# Shaping a minibinder for RuvC

The target is the crossover junction endodeoxyribonuclease RuvC from Coriobacteriia: MVILGIDPGLAHTGWGIIETRGATCRTRAYGCIASDTSLDLARRLGRIYDEVSRVIVAYAPSELAIEKVFFGKNTRSAIATAHARGAAIVACAEAGLQMGEYTPMQIKQAVVGTGSADKRQVIFMVRTILSLDHDPRPDHCADALAAAVCHANLTTTQRVARNVASVAVFEAEQAQRDQARKRASEETAAATAAAVALRSAGPQARPAVSRARQSRRSTQ

The starting design is a 64-residue minibinder: MSWEELLEEVLREHLREQSPSSSSSSDEEELAERIIRRGLEELGEEHSAWYQSNARNFVRQVLQ

The two are predicted to dock like this:
């Protein structure tokens, strides 16, 4: 599974690519998209869209991991972040990526083991989990990789739980079919045995069948 | 056996036991350590921090 993590922002958008294969997880690449503050909003969003599209072409992710947006004390900077987020999401949607959205608490819980983790703990655990030689910089890259790691962990549990549930349903349905077949076989065997017994108990036996009882009644 | 097949087996075993869940950090850690040890013994050895992170997250989700 190849996962693109995104930490959106107009000035800086962090991205990270991780690949999971069973018990292994590797960082393929990470980076940051910067835009000049002299550019208008449309051109800054276009740059985010274009660079995210290039990352998608280069690394072929199937999954997007991105932080949920919550507006507690809403400011113009929160609206600007939501615009950058939208540009990144559109690029991913056009490429057919499946999106996972996570709260800051979910990301911290999955990466550090506590929803109240601080930035230094998140950076340390991202580096440790992904076996990086250095802290991923700038911090936007660490945040993007943290979202990707969170997605990887939660989707493992979802797949395992779905497979266990699907096998349980399939096994229950198969047991019902096997019980129905067993009853049908018993009914057929009983009907066959009754037909044989009626023929054997008939008022006269033909000479051609005087030794010909080849089948026994089955009592099982 | 794959890593995810091992996690499936552990989940099935947990569901059969159906104890009243009083999840604590000590219960999570004990189960996670069991999964990690079993994976090393049956699947081979990668002592990666990812492997441990994946096991701990799985247990946390299962015990909720």
């Amino acid at each position: 599974m190849v996962i693109l993590g995104i930490d959106p922002g107009l000035a800086h958008t962090g991205w990270g690519i991780i690949e999971t294969r069973g018990a292994t997880c590797r960082t393929r690449a990470y980076g940051c998209i910067a835009s000049d503050t002299s550019l208008d909003l449309a051109r800054r969003l276009g740059r985010i869209y274009d660079e995210v599209s290039r990352v998608i072409v280069a690394y072929a992710p199937s999954e997007l991991a991105i932080e949920k947006v919550f507006f507690g004390k809403n400011t113009r900077s929160a609206i600007a972040t939501a615009h950058a987020r939208g540009a990144a999401i559109v690029a991913c949607a056009e490429a057919g990526l499946q999106m996972g959205e996570y709260t800051p608490m979910q990301i911290k819980q999955a990466v550090v083991g506590t929803g109240s983790a601080d930035k230094r703990q998140v950076i340390f655990m991202v580096r440790t989990i992904l076996s990086l030689d250095h802290d991923p910089r700038p911090d936007h890259c660490a945040d993007a990789l943290a979202a990707a790691v969170c997605h990887a962990n939660l989707t493992t549990t979802q797949r395992v739980a779905r497979n266990v549930a699907s096998v349980a349903v399939f096994e229950a349905e198969q047991a019902q079919r096997d019980q129905a077949r067993k009853r049908a076989s018993e009914e057929t065997a009983a009907a066959t045995a009754a037909a044989v017994a009626l023929r054997s108990a008939g008022p006269q036996a033909r000479p051609a069948v005087s030794r010909a009882r080849q089948s026994r009644r089955s009592t099982q | 056996m794959s890593w995810e097949e091992l996690l499936e087996e552990v989940l099935r075993e947990h569901l059969r036991e159906q104890s009243p869940s009083s999840s604590s950090s000590s219960d999570e850690e004990e189960l996670a350590e069991r999964i990690i040890r079993r994976g090393l013994e049956e699947l081979g050895e990668e002592h990666s921090a990812w492997y441990q992170s994946n096991a701990r997250n799985f247990v946390r989700q299962v015990l909720q």

The site combines a helical target surface, including Ala110, Ile129 and the stretch from Asn153 to Val164, with the strands and loop around the target's Ala23. The binder's first helix lies along Val160 and Val164, while its third sets Trp50 against Ile129 and Ala152.

Every structure here is modelled, and every verdict on binding is a prediction from those models rather than a measurement. Each trial is compared with the reference, the best design so far. Residues numbered above 64 are the target's; lower numbers are the binder's unless marked otherwise.

## Asparagine in place of Ser53, isoleucine in place of Phe58

Q: How do these substitutions in the third helix fare?

A: The variant is expected to be a weaker binder. Asn53 hydrogen-bonds to the Ala110 backbone but gives up serine's bond to Asn153. Ile58 still meets Thr157 and Val160, while Asn54 loses Thr156. The smaller isoleucine may fill this surface less well, though neither substitution is isolated.

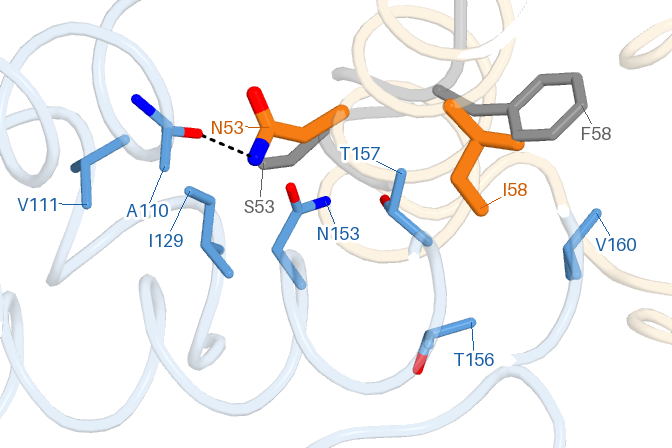
Asn53 and Ile58 near Ala110, Asn153 and Val160, with old side chains gray, new ones orange and target residues blue. These views use one predicted model apiece and draw its polar contacts as dashes; the discussion ignores those that don't recur across predictions.

## Valine in place of Glu8, phenylalanine in place of Asn57

Q: What if a polar residue in each contacting helix turns nonpolar?

A: A much weaker binder is expected. Val8 keeps Val160 and Val164 but cannot make glutamate's hydrogen bond to Asn163. Phe57 reaches Leu154 but forfeits the bond to the Ala110 backbone. The added packing apparently cannot repay those losses.

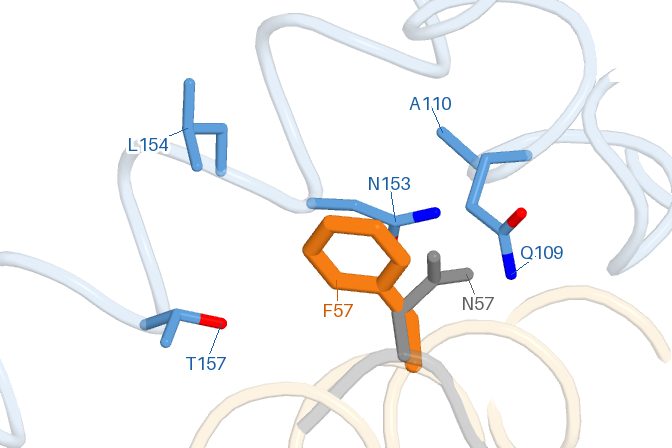
Phenylalanine in place of Asn57, near Ala110, Asn153 and Leu154.

## Aspartate in place of Leu11, tryptophan in place of Phe58

Q: What follows from changing these hydrophobic contacts?

A: This design is expected to bind far more weakly, and its placement on the target is uncertain. Leu11 lay against Ala161 and Val164, and Phe58 against Thr157 and Val160. A charge on that nonpolar patch, or an oversized ring, could be responsible.

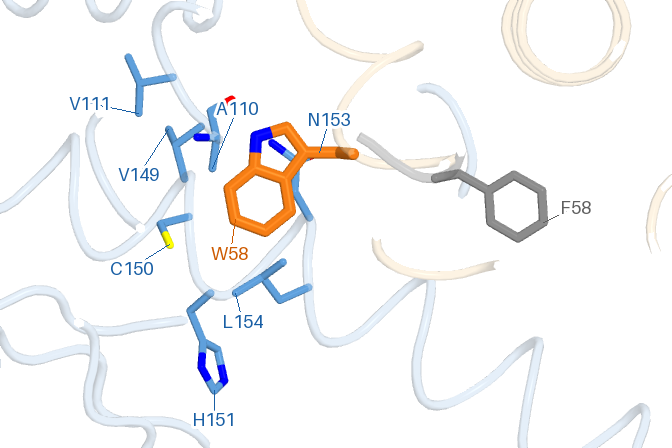
Tryptophan in place of Phe58, with the variant laid onto the earlier pose and Ala110, Asn153 and Leu154 drawn.

## Tyrosine in place of Glu8, tyrosine in place of Asn57

Q: How do rings bearing hydroxyl groups do here?

A: The expectation is a far weaker binder, with no dependable pose. Tyrosine can hydrogen-bond, but its length and rigidity may keep it from reproducing the bonds of Glu8 to Asn163 and Asn57 to Ala110.

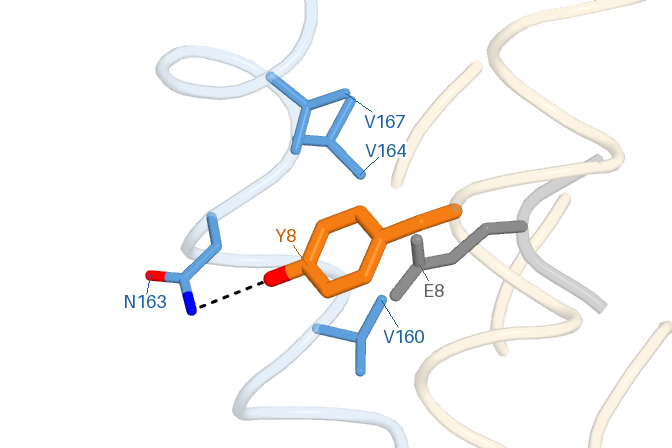
Tyrosine in place of Glu8, near Val160, Asn163 and Val164.

## Histidine in place of Tyr51, asparagine in place of Ser53

Q: What does this pair early in the third helix do?

A: It is expected to make a stronger binder, and becomes the reference. Tyr51 only rested against the target's Ala23; His51 also hydrogen-bonds to its backbone. Asn53 stays against Ile129 and now bonds to both Ala110 and Asn153, as an amide that donates and accepts can. Either substitution may contribute.

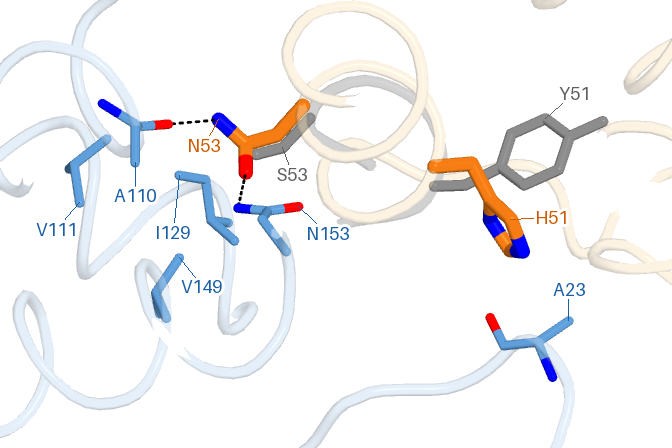
His51 and Asn53 near the target's Ala23, Ala110, Ile129 and Asn153.

## Aspartate in place of Glu4, phenylalanine in place of Leu43

Q: What comes of a shorter acid in the first helix and a ring in the second?

A: A much stronger binder is expected, and both substitutions are carried forward. Asp4 preserves the salt bridge to Arg159 and the contact with Val160. Phe43 reaches the target's Ala23, whereas leucine had no consistent partner. His47 now touches the target's Thr24 and bonds to its Cys25 backbone, although Trp50 loses some contacts. A closer fit at this strand and loop is plausible, but the credit cannot be divided.

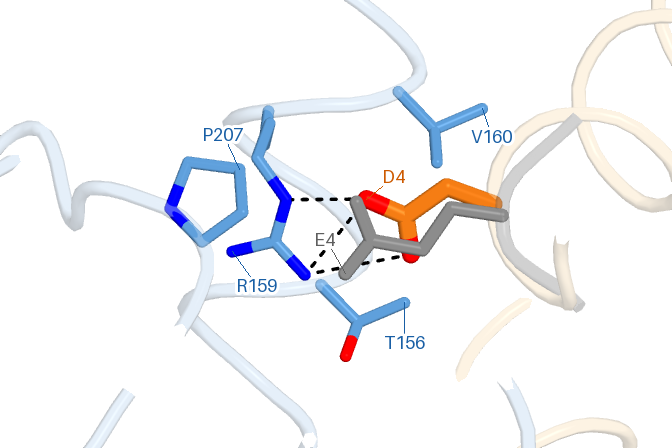
Aspartate in place of Glu4, near Arg159 and Val160, with the old binder laid onto the new pose.

## Lysine in place of Glu8, isoleucine in place of Glu46

Q: What happens when these glutamates are replaced?

A: The variant is expected to be a far weaker binder, and finds no reliable position. In the reference, Glu8 bonds to Asn163, and Glu46, in a loop, forms a salt bridge with the target's Arg26. Isoleucine cannot pair with that charge, and lysine may be unwelcome near Arg159.

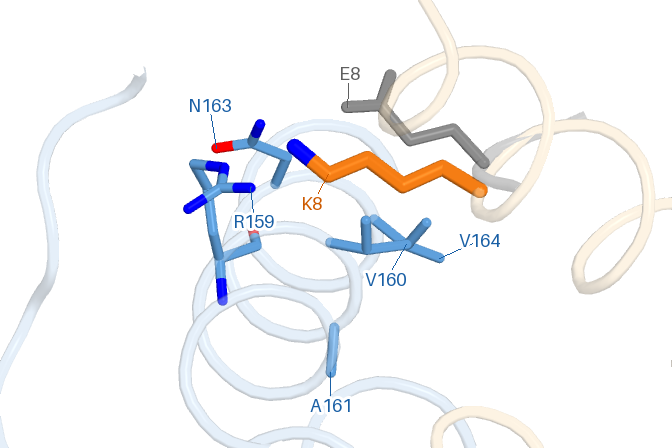
Lysine in place of Glu8, near Arg159 and Asn163, with the variant laid onto the earlier pose.

## Valine in place of Ala49, leucine in place of Trp50

Q: What if one third-helix residue grows while its neighbor shrinks?

A: Much weaker binding is expected. Val49 adds Ile129 to its Thr128 contact, but Leu50 loses the target's Thr20, Ile129 and Ala152. Asn54 also loses its bonds to Asn153 and Thr156. Leucine is probably too small to span strand and helices as tryptophan does.

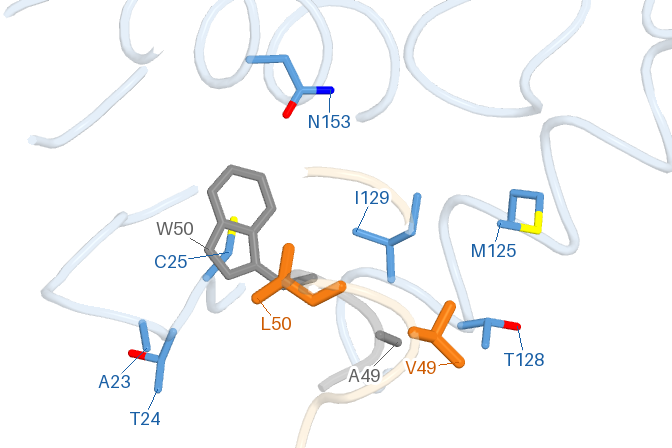
Val49 and Leu50 near the target's Thr24, Cys25, Thr128 and Ile129.

## Methionine in place of Gln61, arginine in place of Leu63

Q: How does the binder's far end respond?

A: The result is expected to be a weaker binder. Met61 spreads over Asn153, Leu154 and Thr157 but lacks glutamine's hydrogen bond to Thr157, and Asn54 loses its bond to Thr156. Position 63 has no lasting target contact either way, so the lost bonds are the likelier cause.

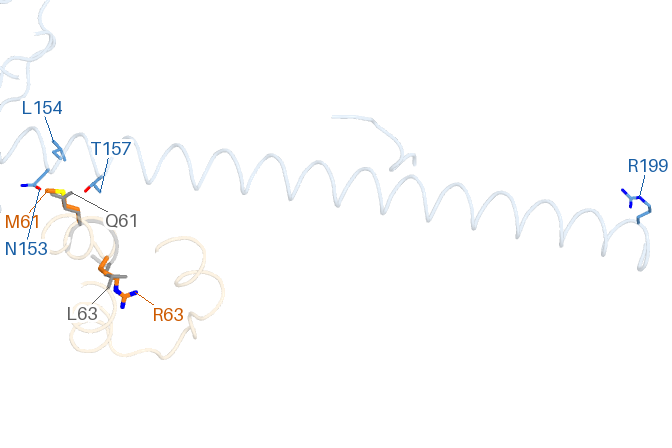
Met61 and Arg63, with Asn153, Leu154 and Thr157 drawn.

## Methionine in place of Leu11, tryptophan in place of Val62

Q: What about different nonpolar side chains in the first and third helices?

A: Expected binding is about the same, so the reference stays. Met11 lets go of Val164, while Trp62 covers Val160, Ala161 and Val164, where valine merely grazed Thr157. The loss and gain may cancel.

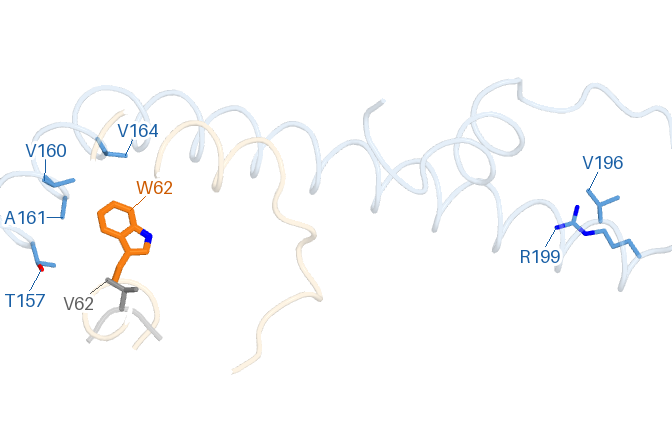
Tryptophan in place of Val62, near Val160, Ala161 and Val164.

## Tyrosine in place of Arg60, methionine in place of Gln61

Q: How do these neighbors late in the third helix fare?

A: Together they are expected to give a weaker binder. Tyr60 meets Gln109 as arginine did, while Met61 again trades the Thr157 bond for packing. His47 and Asn53 also lose bonds. The recurring decline with methionine suggests, without proving, that glutamine suits position 61 better.

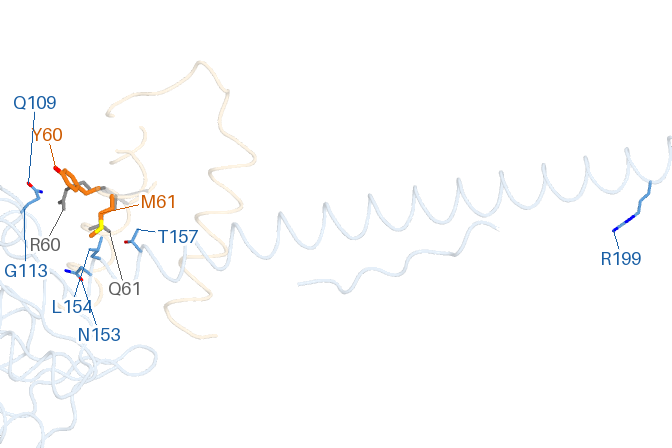
Tyr60 and Met61 near Gln109, Leu154 and Thr157.

## Isoleucine in place of His51, leucine in place of Asn53

Q: What if these third-helix positions become hydrophobic?

A: A weaker binder is expected. Ile51 touches the target's Ala23 without bonding to its backbone. Leu53 settles against Val111 and Ile129 but cannot bond to Ala110 or Asn153, which may leave their polar groups poorly satisfied.

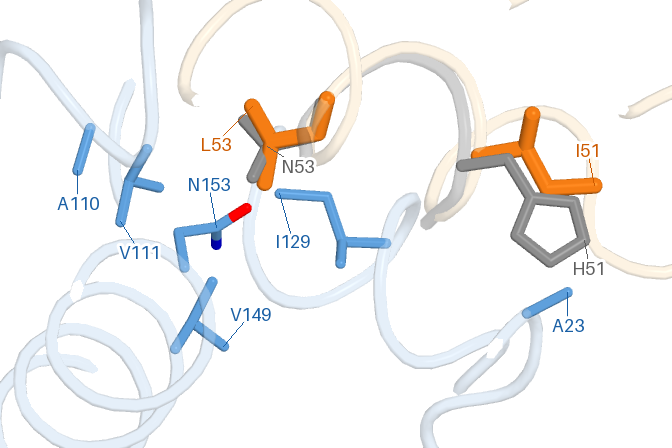
Ile51 and Leu53 near the target's Ala23, Val111, Ile129 and Asn153.

## Isoleucine in place of Arg12, alanine in place of Arg60

Q: What follows when each contacting helix gives up an arginine?

A: The design is expected to be a much weaker binder. Ile12 retains Val164, but Ala60 falls short of Gln109, and His47 loses the target's Thr24 and Cys25. These contacts do not fully explain so large a drop.

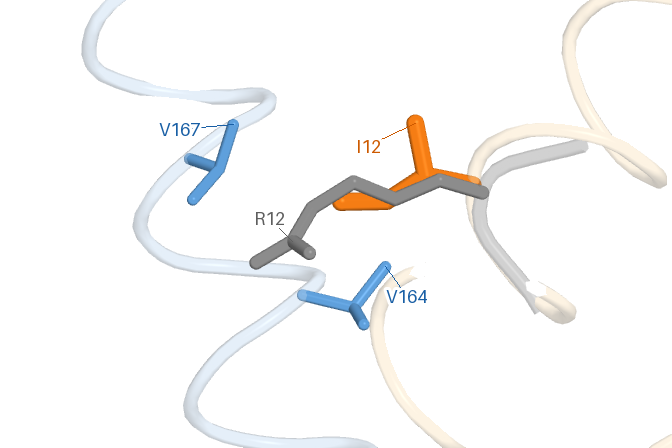
Isoleucine in place of Arg12, near Val164 and Val167.

## Valine in place of Ala49, serine in place of Asn57

Q: How does this pairing along the third helix do?

A: Weaker binding is expected. Val49 again adds Ile129, but Ser57 touches only Asn153 and is apparently too short to bond to Ala110. Gln61 also loses its bond to Thr157. Valine's effect remains unseparated from its partner's.

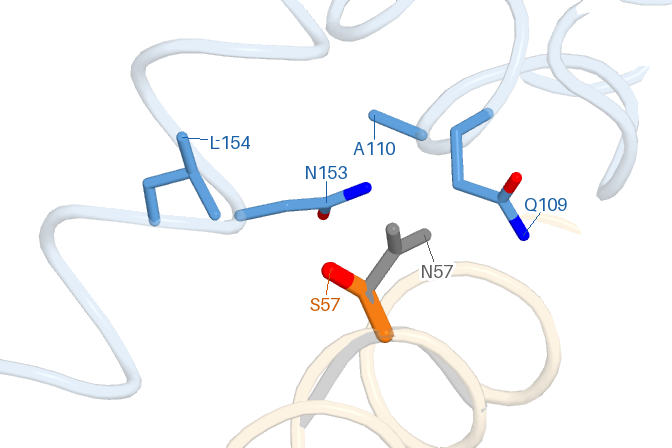
Serine in place of Asn57, near Ala110 and Asn153.

## Tryptophan in place of Leu11, isoleucine in place of His51

Q: What does a large first-helix ring do alongside Ile51?

A: No real change in binding is expected, and the reference stands. Trp11 meets Val164 as leucine did. The backbone bonds of His51 and His47 disappear, but Trp50 gains one to the target's Gly22. This points to Leu53 as the likelier cost in the earlier Ile51 trial, unless Trp11 compensates here.

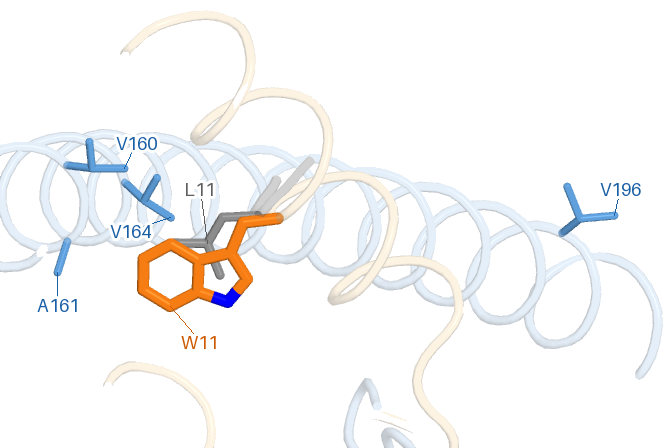
Tryptophan in place of Leu11, near Val160, Ala161 and Val164.

## Glutamine in place of Asn53, tryptophan in place of Val62

Q: What if both third-helix side chains grow?

A: This variant is expected to be a weaker binder. Gln53 reaches Met125 and bonds to the Val111 backbone, abandoning Ala110 and Asn153. Trp62 touches only Ala161. Since Trp62 was tolerated alongside Met11, the longer amide is the more likely problem.

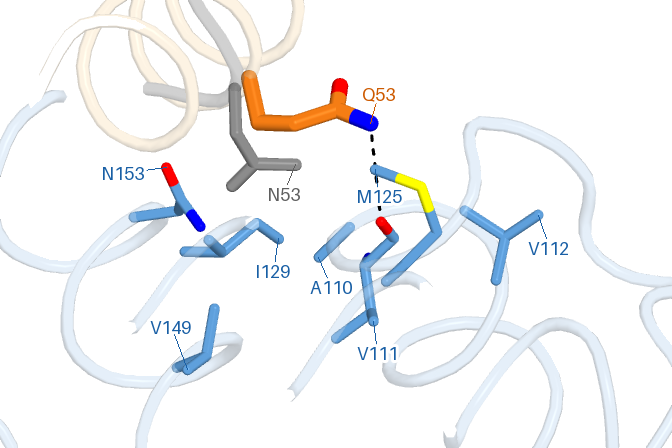
Glutamine in place of Asn53, near Ala110, Val111, Met125 and Asn153.

## Aspartate in place of Glu8, asparagine in place of Gln61

Q: What if both keep their chemistry but shorten by a carbon?

A: They are expected to yield a weaker binder. Asn61 keeps the bond to Thr157, but Asp8 only brushes Val160, Asn163 and Val164 and loses the Asn163 bond. Reach at position 8 seems to matter, beyond charge alone.

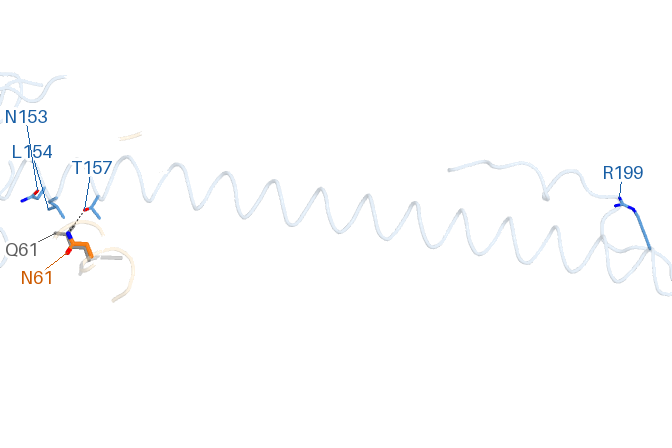
Asparagine in place of Gln61, near Leu154 and Thr157.

## The final design

The best design carries Asp4, Phe43, His51 and Asn53. It is expected to be a much stronger binder than the start, and its interface is modelled with confidence: MSWDELLEEVLREHLREQSPSSSSSSDEEELAERIIRRGLEEFGEEHSAWHQNNARNFVRQVLQ

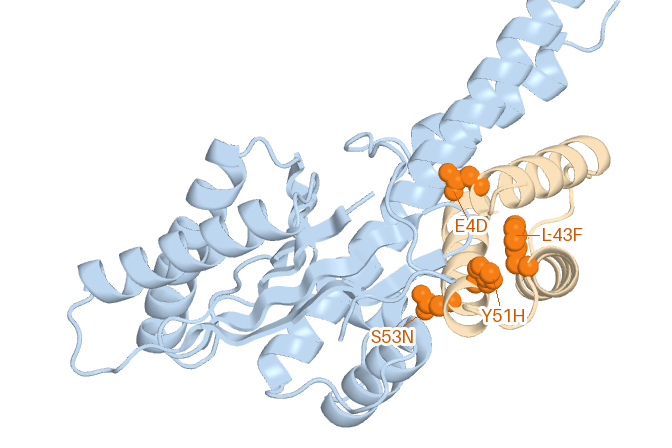
The final complex, with the target pale blue, the binder pale orange and the substituted side chains as orange spheres.

## What this target wants

The predictions favor a large aromatic at position 50, spanning the target's strands and helices, surrounded by polar side chains of the right length. Asn53 and Asn57 reach the Ala110 backbone, Asn53 and Asn54 bond to Asn153, and Gln61 bonds to Thr157. Acids suit positions 4 and 46, opposite the target's Arg159 and Arg26, and position 8 favors glutamate's reach to Asn163.

Nonpolar contact is favored for Leu7 and Phe58 on Val160, and for Phe43 on the target's Ala23. Positions 11, 51 and 62 appear more flexible, though 11 is best kept nonpolar.

Because substitutions came in pairs, these preferences are inferences. The predictions argue against shrinking Trp50, removing Arg12 and Arg60 together, and trading the hydrogen bonds at 8, 53, 57 or 61 for hydrophobic contact.